The target is the flagellar protein FlbD, or possibly one domain of it.

Target sequence: MIAVTRRNGTCFALNPDLIERVEATPDTVITLVGGTRYVVTESVEQVVAEVRDFRAAVISAADFVQHSPSQRAGLHAVRDSDI

Starting minibinder: SALAALKAAAMRMLLAAAGMSAAAAFYKTWDWLKREAKKQGLKVEERVDKDGNRVLVIRDNGRVLTARMDLKNGVFEMKEGPDNEPPQPNPISQ

The predicted pose of the binder on its target:
Amino acid sequence: MIAVTRRNGTCFALNPDLIERVEATPDTVITLVGGTRYVVTESVEQVVAEVRDFRAAVISAADFVQHSPSQRAGLHAVRDSDI
Amino acid sequence: SALAALKAAAMRMLLAAAGMSAAAAFYKTWDWLKREAKKQGLKVEERVDKDGNRVLVIRDNGRVLTARMDLKNGVFEMKEGPDNEPPQPNPISQ
């Protein structure tokens, strides 16, 4: 998850895998794959850095389970049957 | 404030959850918020918004912390502020 803040004082954790795009107009707007948009106080550069830090943290966590033979990453939208 | 501390701790829990699914992180944080607020003697209420998202409302001495769990969009949203719920635009619901 990454943390972002709306101008109205709302703070939220966001799954960056669901981000469609991030743009400055001139405020930073995060558009999710479902079409929902948030205007946030962080800069585009800050959002990019948070996504990078999150992905680094995921890689570090995956190192503890490196010997897992099955790779289910990337199938979050569909639940596979038990295998 | 107690509410600000709860909000900050919940955000840290969500950010530390890199090794679990978003849904698991949201439910863990949701359950922790409820338990911790009740342990501190705060008033806790659960609602469901118009889109079917769960909303947790925690009140403390004229302040409110609202947590909204939107599993569909992968968003856990929190807002802390005065418990005066701005009624001024109320007649024109958005």

Every structure and every effect on binding described here is a computational prediction, and none has been measured.

## Mutant 1: A18H

What does histidine do in place of Ala18, in the loop after the binder's first helix?

Result: Predicted binding is essentially unchanged. Ala18 rests against Ala57 and Val58 on a target helix, and His18 keeps those contacts while also reaching Phe54. There seems to be room for a larger side chain, though a polar ring may gain little on so hydrophobic a surface. The parent stays.

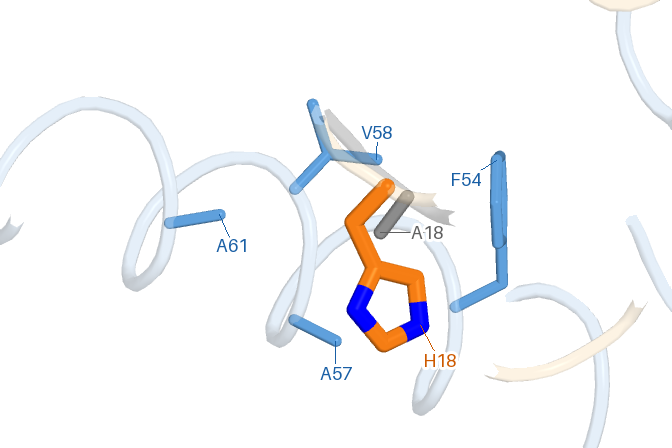
A18H beside target Phe54, Ala57, Val58 and Ala61, with the old side chain gray, the new one orange and target residues blue. The close-ups each come from a single predicted structure, whose polar contacts are dashed; some don't hold up in repeat predictions, and the text doesn't count them.

## Mutant 2: M11K

Can lysine stand in for Met11 in the binder's first helix?

Result: The mutant is expected to be a weaker binder. Met11 lies across Cys11, Phe12 and Ala13 of a target strand, whereas the lysine version cannot be placed with confidence. Lysine is similarly long and flexible, but its charged tip probably suits this nonpolar patch poorly.

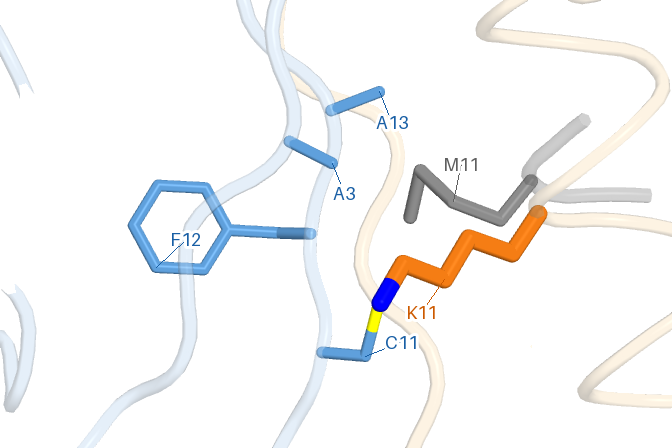
M11K with target Ala3, Cys11, Phe12 and Ala13.

## Mutant 3: A22S and M78I

What happens with A22S in the binder's second helix and M78I in its fourth strand?

Result: The pair scores about level with the parent. Ser22 keeps alanine's contact with target Asn15 and adds Met1. Ile78 makes the same hydrogen bond to target Cys11 as methionine, which makes sense for a bond between backbones. Neither mutation is carried forward.

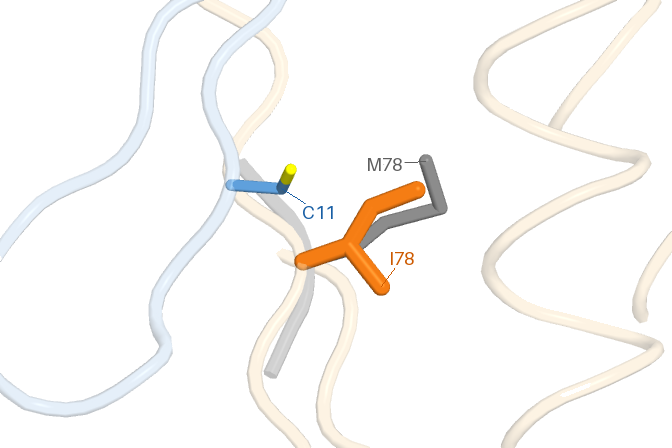
M78I next to target Cys11.

## Mutant 4: K79L

How does leucine compare with Lys79 on the binder's fourth strand?

Result: Predicted affinity holds steady. Both side chains lean on target Thr10, suggesting that this contact needs only a stretch of hydrocarbon and owes little to the charge. The parent keeps its lysine.

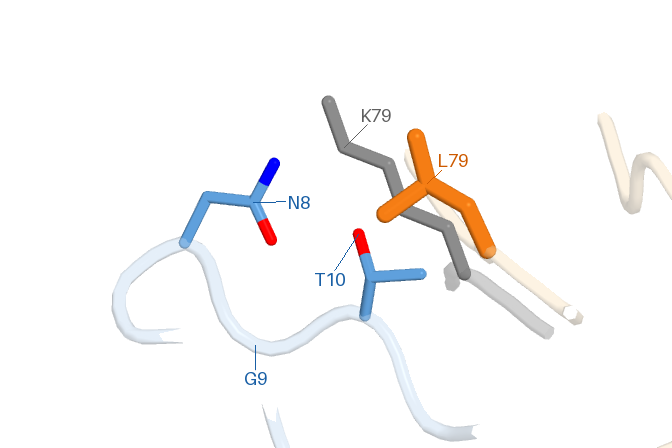
K79L with target Asn8, Gly9 and Thr10.

## Mutant 5: L15F

What if Leu15, in the binder's first helix, becomes phenylalanine?

Result: Predicted binding is weaker. Leu15 nestles against target Ile2 and Ala3, and with phenylalanine the binding arrangement becomes uncertain. Both residues are hydrophobic, so the likely difficulty is fitting a broad, rigid ring into the space leucine occupies.

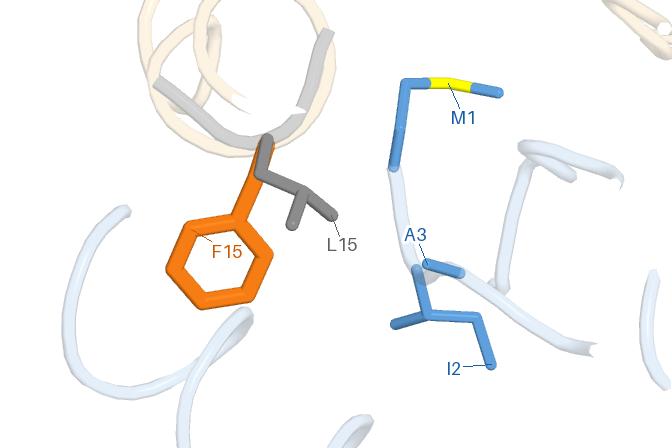
L15F with target Met1, Ile2 and Ala3.

## Mutant 6: L14F and F26W

How does the binder respond to L14F in its first helix and F26W in its second?

Result: It comes out behind in the prediction. In the parent, Leu14 touches target Ala13 and Phe26 touches target Met1. The mutant yields no dependable model of either contact. Both mutations add bulk and might crowd the interface, but their effects cannot be separated.

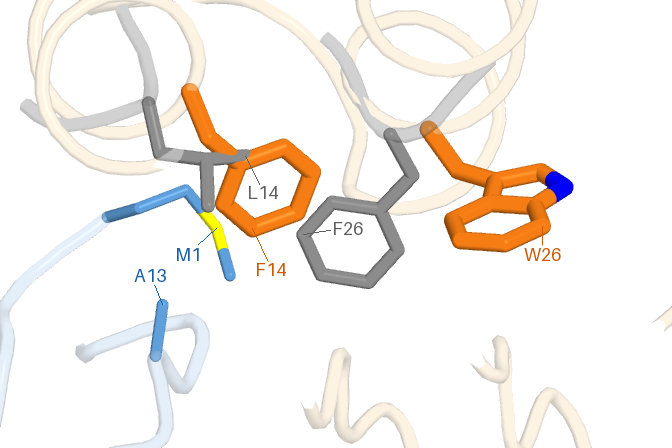
L14F and F26W with target Met1 and Ala13.

## Mutant 7: G19L

What comes of giving the binder's loop residue Gly19 a leucine side chain?

Result: Predicted affinity increases. Glycine only grazes target Ala61, while Leu19 settles onto both Ala61 and Ala62. Alanines leave a shallow, nonpolar surface on a helix, and covering it plausibly outweighs the contact lost between binder Ala18 and target Ala57. G19L becomes part of the parent.

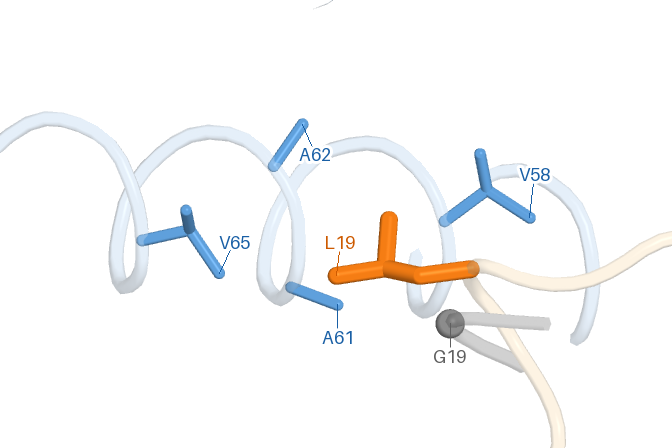
G19L with target Val58, Ala61, Ala62 and Val65.

## Mutant 8: D70E and M78R

What is the effect of D70E in the binder's third strand together with M78R in its fourth?

Result: The mutant scores far below the parent. Asp70 only brushes target Tyr38, and Met78 shares a backbone hydrogen bond with target Cys11. After the change, the binder's placement is unreliable. Position 78 tolerated nonpolar isoleucine, so arginine's charge may be disrupting the strand pairing, although D70E could also contribute.

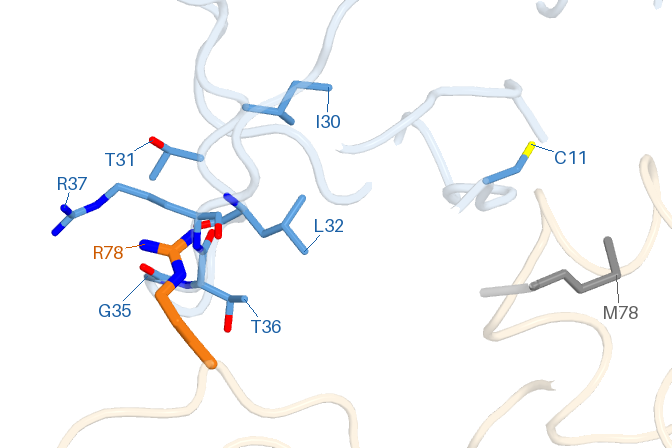
M78R laid onto the parent's pose, with target Cys11, Ile30, Thr31, Leu32, Gly35, Thr36 and Arg37.

## Mutant 9: L19F

How does phenylalanine fare in place of the binder's new Leu19?

Result: Predicted affinity decreases. Leucine's packing on target Ala61 and Ala62 gives way to an uncertain pose. With leucine ahead of both glycine and phenylalanine, this loop position appears to favor a medium-sized aliphatic group. Leu19 stays.

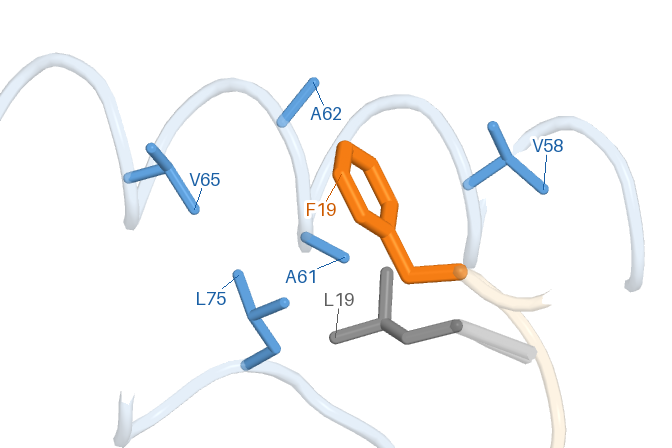
L19F with target Val58, Ala61, Ala62, Val65 and Leu75.

## Mutant 10: E77R

What follows from reversing the charge of Glu77 on the binder's fourth strand?

Result: Predicted binding is much weaker. Glu77 forms a salt bridge with target Arg6 and lies against Thr10 and Phe12. No convincing complex emerges with arginine. The mutation removes the bridge's negative partner and would bring positive charges together, which probably explains the loss.

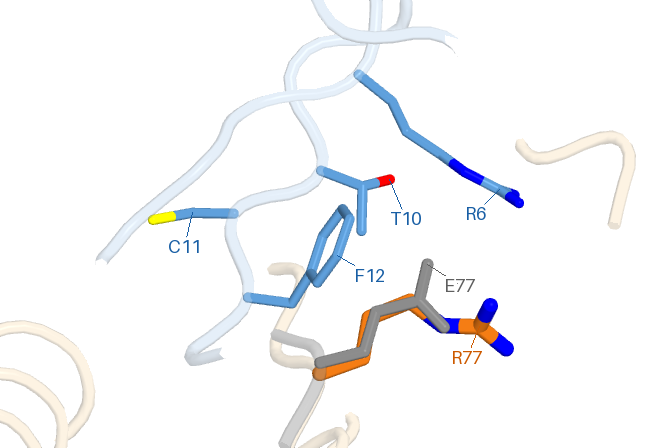
E77R with target Arg6, Thr10, Cys11 and Phe12.

## Mutant 11: M11N

Does asparagine suit the place of Met11 in the binder's first helix?

Result: This mutant falls far behind in the prediction. In the current parent, Met11 covers target Ala3 as well as Cys11, Phe12 and Ala13, but the asparagine version has no well-defined position on the target. Short and polar, asparagine lacks even lysine's hydrocarbon stem. Taken together, the mutants suggest that this site wants a long, nonpolar side chain.

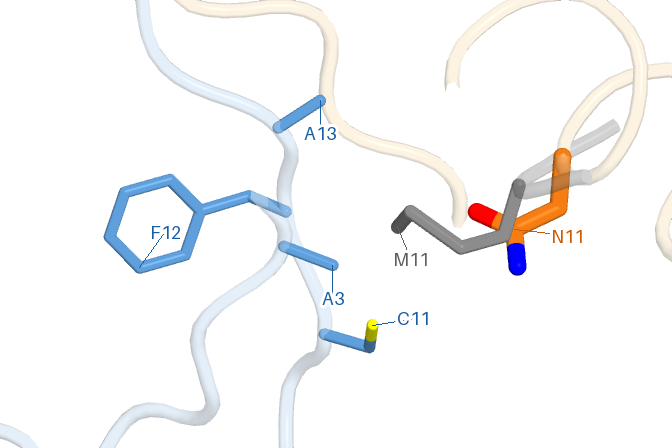
M11N with target Ala3, Cys11, Phe12 and Ala13.

## Mutant 12: L15F and F26R

What does L15F in the binder's first helix do when paired with F26R in its second?

Result: A weaker binder is expected. The parent's Leu15 touches target Met1, Ile2 and Ala3, and its Phe26 also meets Met1. None of these contacts can be modelled confidently in the mutant. L15F already lowered predicted affinity alone, so this says little about arginine at position 26.

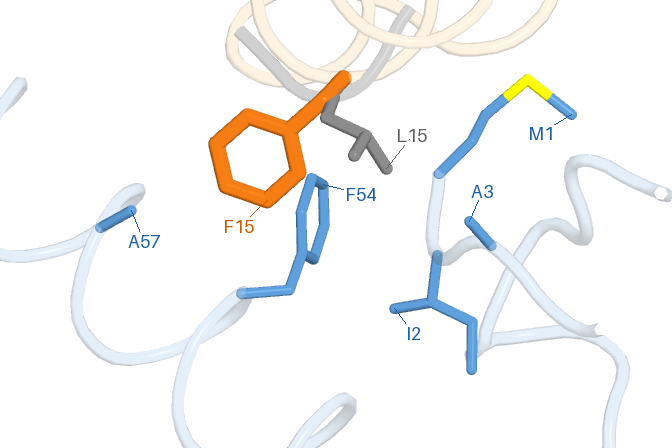
L15F with target Met1, Ile2, Ala3, Phe54 and Ala57.

## Mutant 13: F76R and K79T

How does the binder's fourth strand take F76R and K79T together?

Result: Predicted affinity drops sharply. Phe76 makes a backbone hydrogen bond with target Ala13 and Lys79 rests on target Thr10, while the mutant's docking is left in doubt. Since position 79 accepted leucine, the charge replacing the hydrophobic Phe76 is the likelier cause, but threonine is not tested alone.

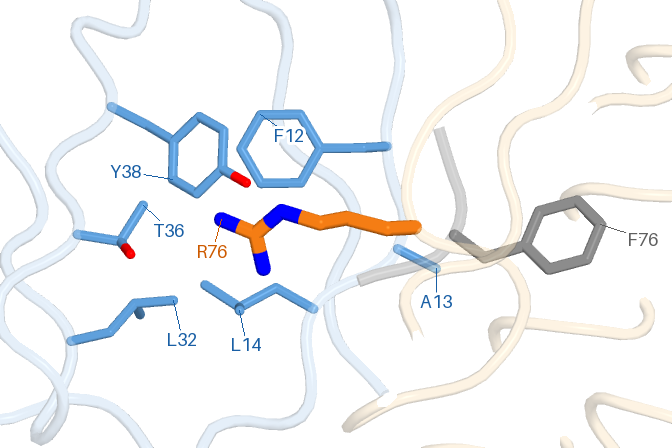
F76R laid onto the parent's pose, with target Phe12, Ala13, Leu14, Leu32, Thr36 and Tyr38.

## Mutant 14: A18L

What happens when the binder's loop residue Ala18 becomes leucine, next to Leu19?

Result: Predicted binding is much stronger. In this parent, Ala18 reaches only target Val58, whereas Leu18 spreads over Phe54, Ala57, Val58 and Ala61. Histidine reached much of this patch in the starting design without benefit, so leucine's shape and wholly nonpolar surface probably matter more than size alone. A18L is carried forward.

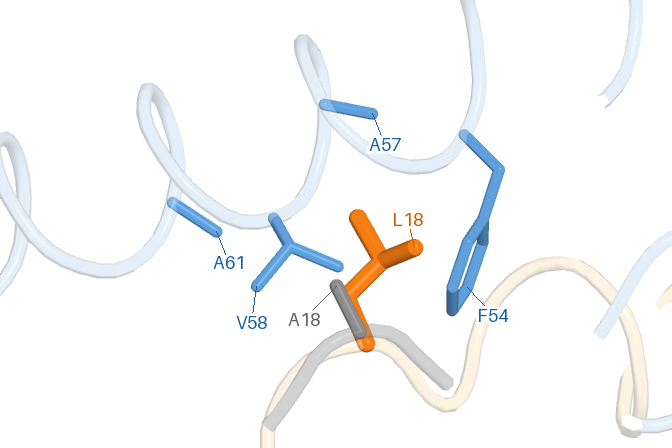
A18L with target Phe54, Ala57, Val58 and Ala61.

## Mutant 15: L18I and R68Q

What do L18I in the binder's loop and R68Q in its third strand do together?

Result: The mutant scores well below the parent, a large drop. Ile18 keeps target Phe54 and Ala57 but loses Val58 and Ala61, and binder Leu19 slips off target Ala62. Arg68 only skims target Tyr38, and Gln68 has no lasting contact. Isoleucine branches closer to the backbone than leucine, which may spoil the loop's fit, though R68Q could share the responsibility.

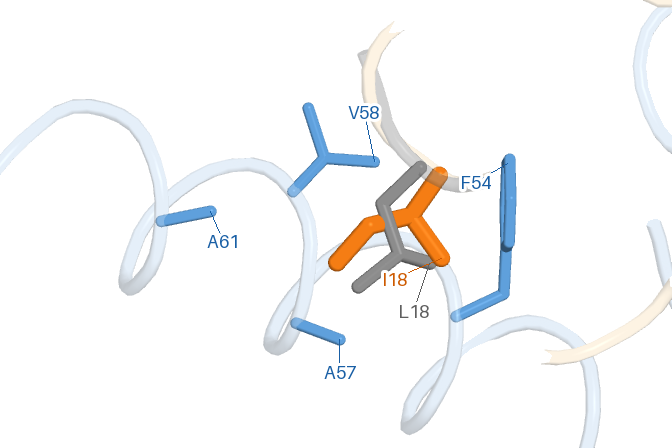
L18I with target Phe54, Ala57, Val58 and Ala61.

## Mutant 16: F26M and K28R

How do F26M and K28R, both in the binder's second helix, affect the design?

Result: The mutant comes out ahead in the prediction. Met26 touches target Met1 just as phenylalanine did, and neither lysine nor arginine at 28 stays in contact with the target. Nearby, target Met1 gains a contact with binder Leu14 and loses one with Leu15. Flexible methionine may allow better packing, but the contacts do not clearly explain the gain or assign it to either mutation. Both enter the parent.

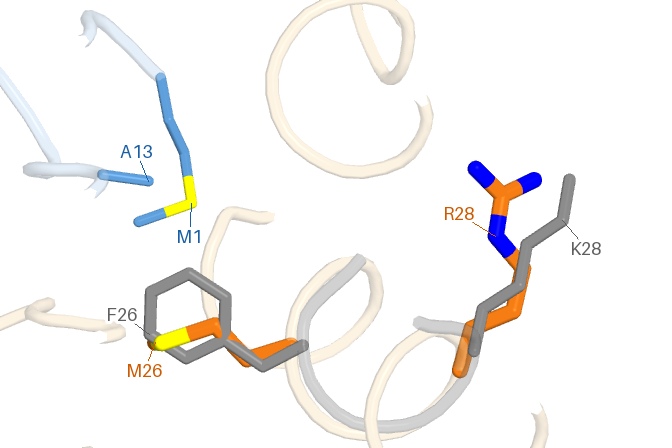
F26M and K28R with target Met1 and Ala13.

## Mutant 17: L18V and A22P

What about L18V in the binder's loop with A22P in its second helix?

Result: Predicted affinity goes down. Val18 retains target Phe54, Ala57 and Val58 but no longer reaches Ala61. Pro22 keeps alanine's contacts with target Met1 and Asn15, while binder Leu14 loses Met1. Valine, like isoleucine, covers less of the target helix than leucine, although proline's rigid backbone may also play a part.

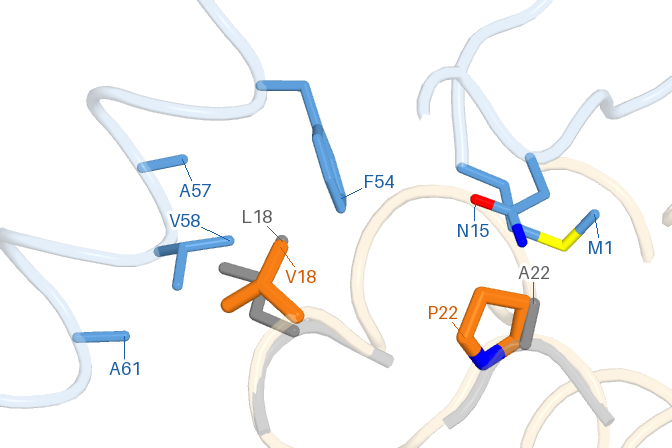
L18V and A22P with target Met1, Asn15, Phe54, Ala57, Val58 and Ala61.

## Mutant 18: F76L

Can leucine take over from Phe76 on the binder's fourth strand?

Result: The mutant is expected to be a weaker binder. The backbone hydrogen bond to target Ala13 survives, so the contacts leave the decline unexplained. Perhaps the aromatic ring supports the strand within the binder's own fold. Phe76 stays.

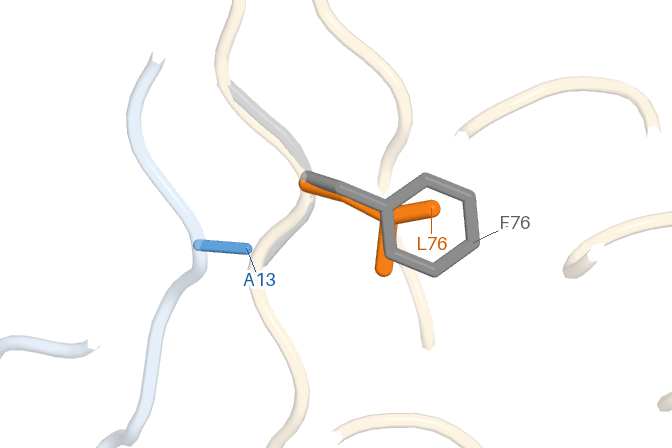
F76L next to target Ala13.

## What the predictions favor

The best design is mutant 16, which carries A18L, G19L, F26M and K28R. It scores far above the starting design, and its interface is predicted with confidence.

Final sequence: SALAALKAAAMRMLLAALLMSAAAAMYRTWDWLKREAKKQGLKVEERVDKDGNRVLVIRDNGRVLTARMDLKNGVFEMKEGPDNEPPQPNPISQ

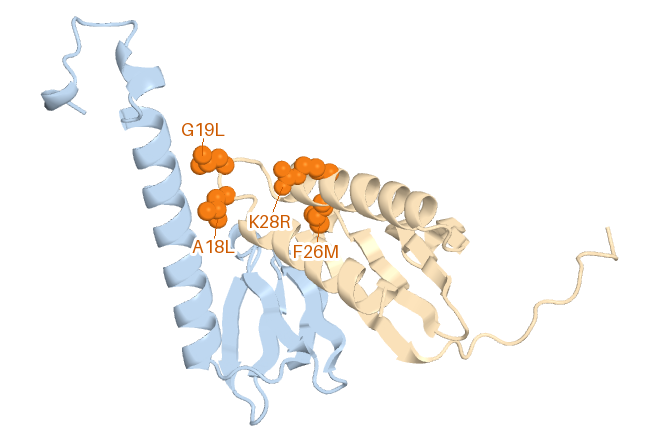
The final complex, with the target pale blue, the binder pale orange and side chains that differ from the start as orange spheres.

The predictions favor a binder that pairs with a target strand and covers the nonpolar surfaces around it. Binder Gly74, Phe76 and Met78 hydrogen-bond through their backbones to target Asn15, Ala13 and Cys11, while Val75 packs against target Phe12 and Tyr38. Along this binder strand, position 76 does best with phenylalanine, 77 with an acidic partner for target Arg6, and 78 with a nonpolar residue. Position 79 accepts lysine or leucine.

In the binder's helices, the favored choices are a long, nonpolar methionine at 11 and leucines at 14 and 15, with Met26, tested only alongside Arg28, against target Met1. The clearest predicted gains come from leucines at binder positions 18 and 19, which cover the target helix from Phe54 to Ala62.

The predictions argue against polar or charged residues at binder position 11, phenylalanine at 15 or 19, and a positive charge at 77. On the less certain evidence of double mutants, they also discourage arginine at 76 or 78, larger rings at 14 and 26, and isoleucine or valine at 18.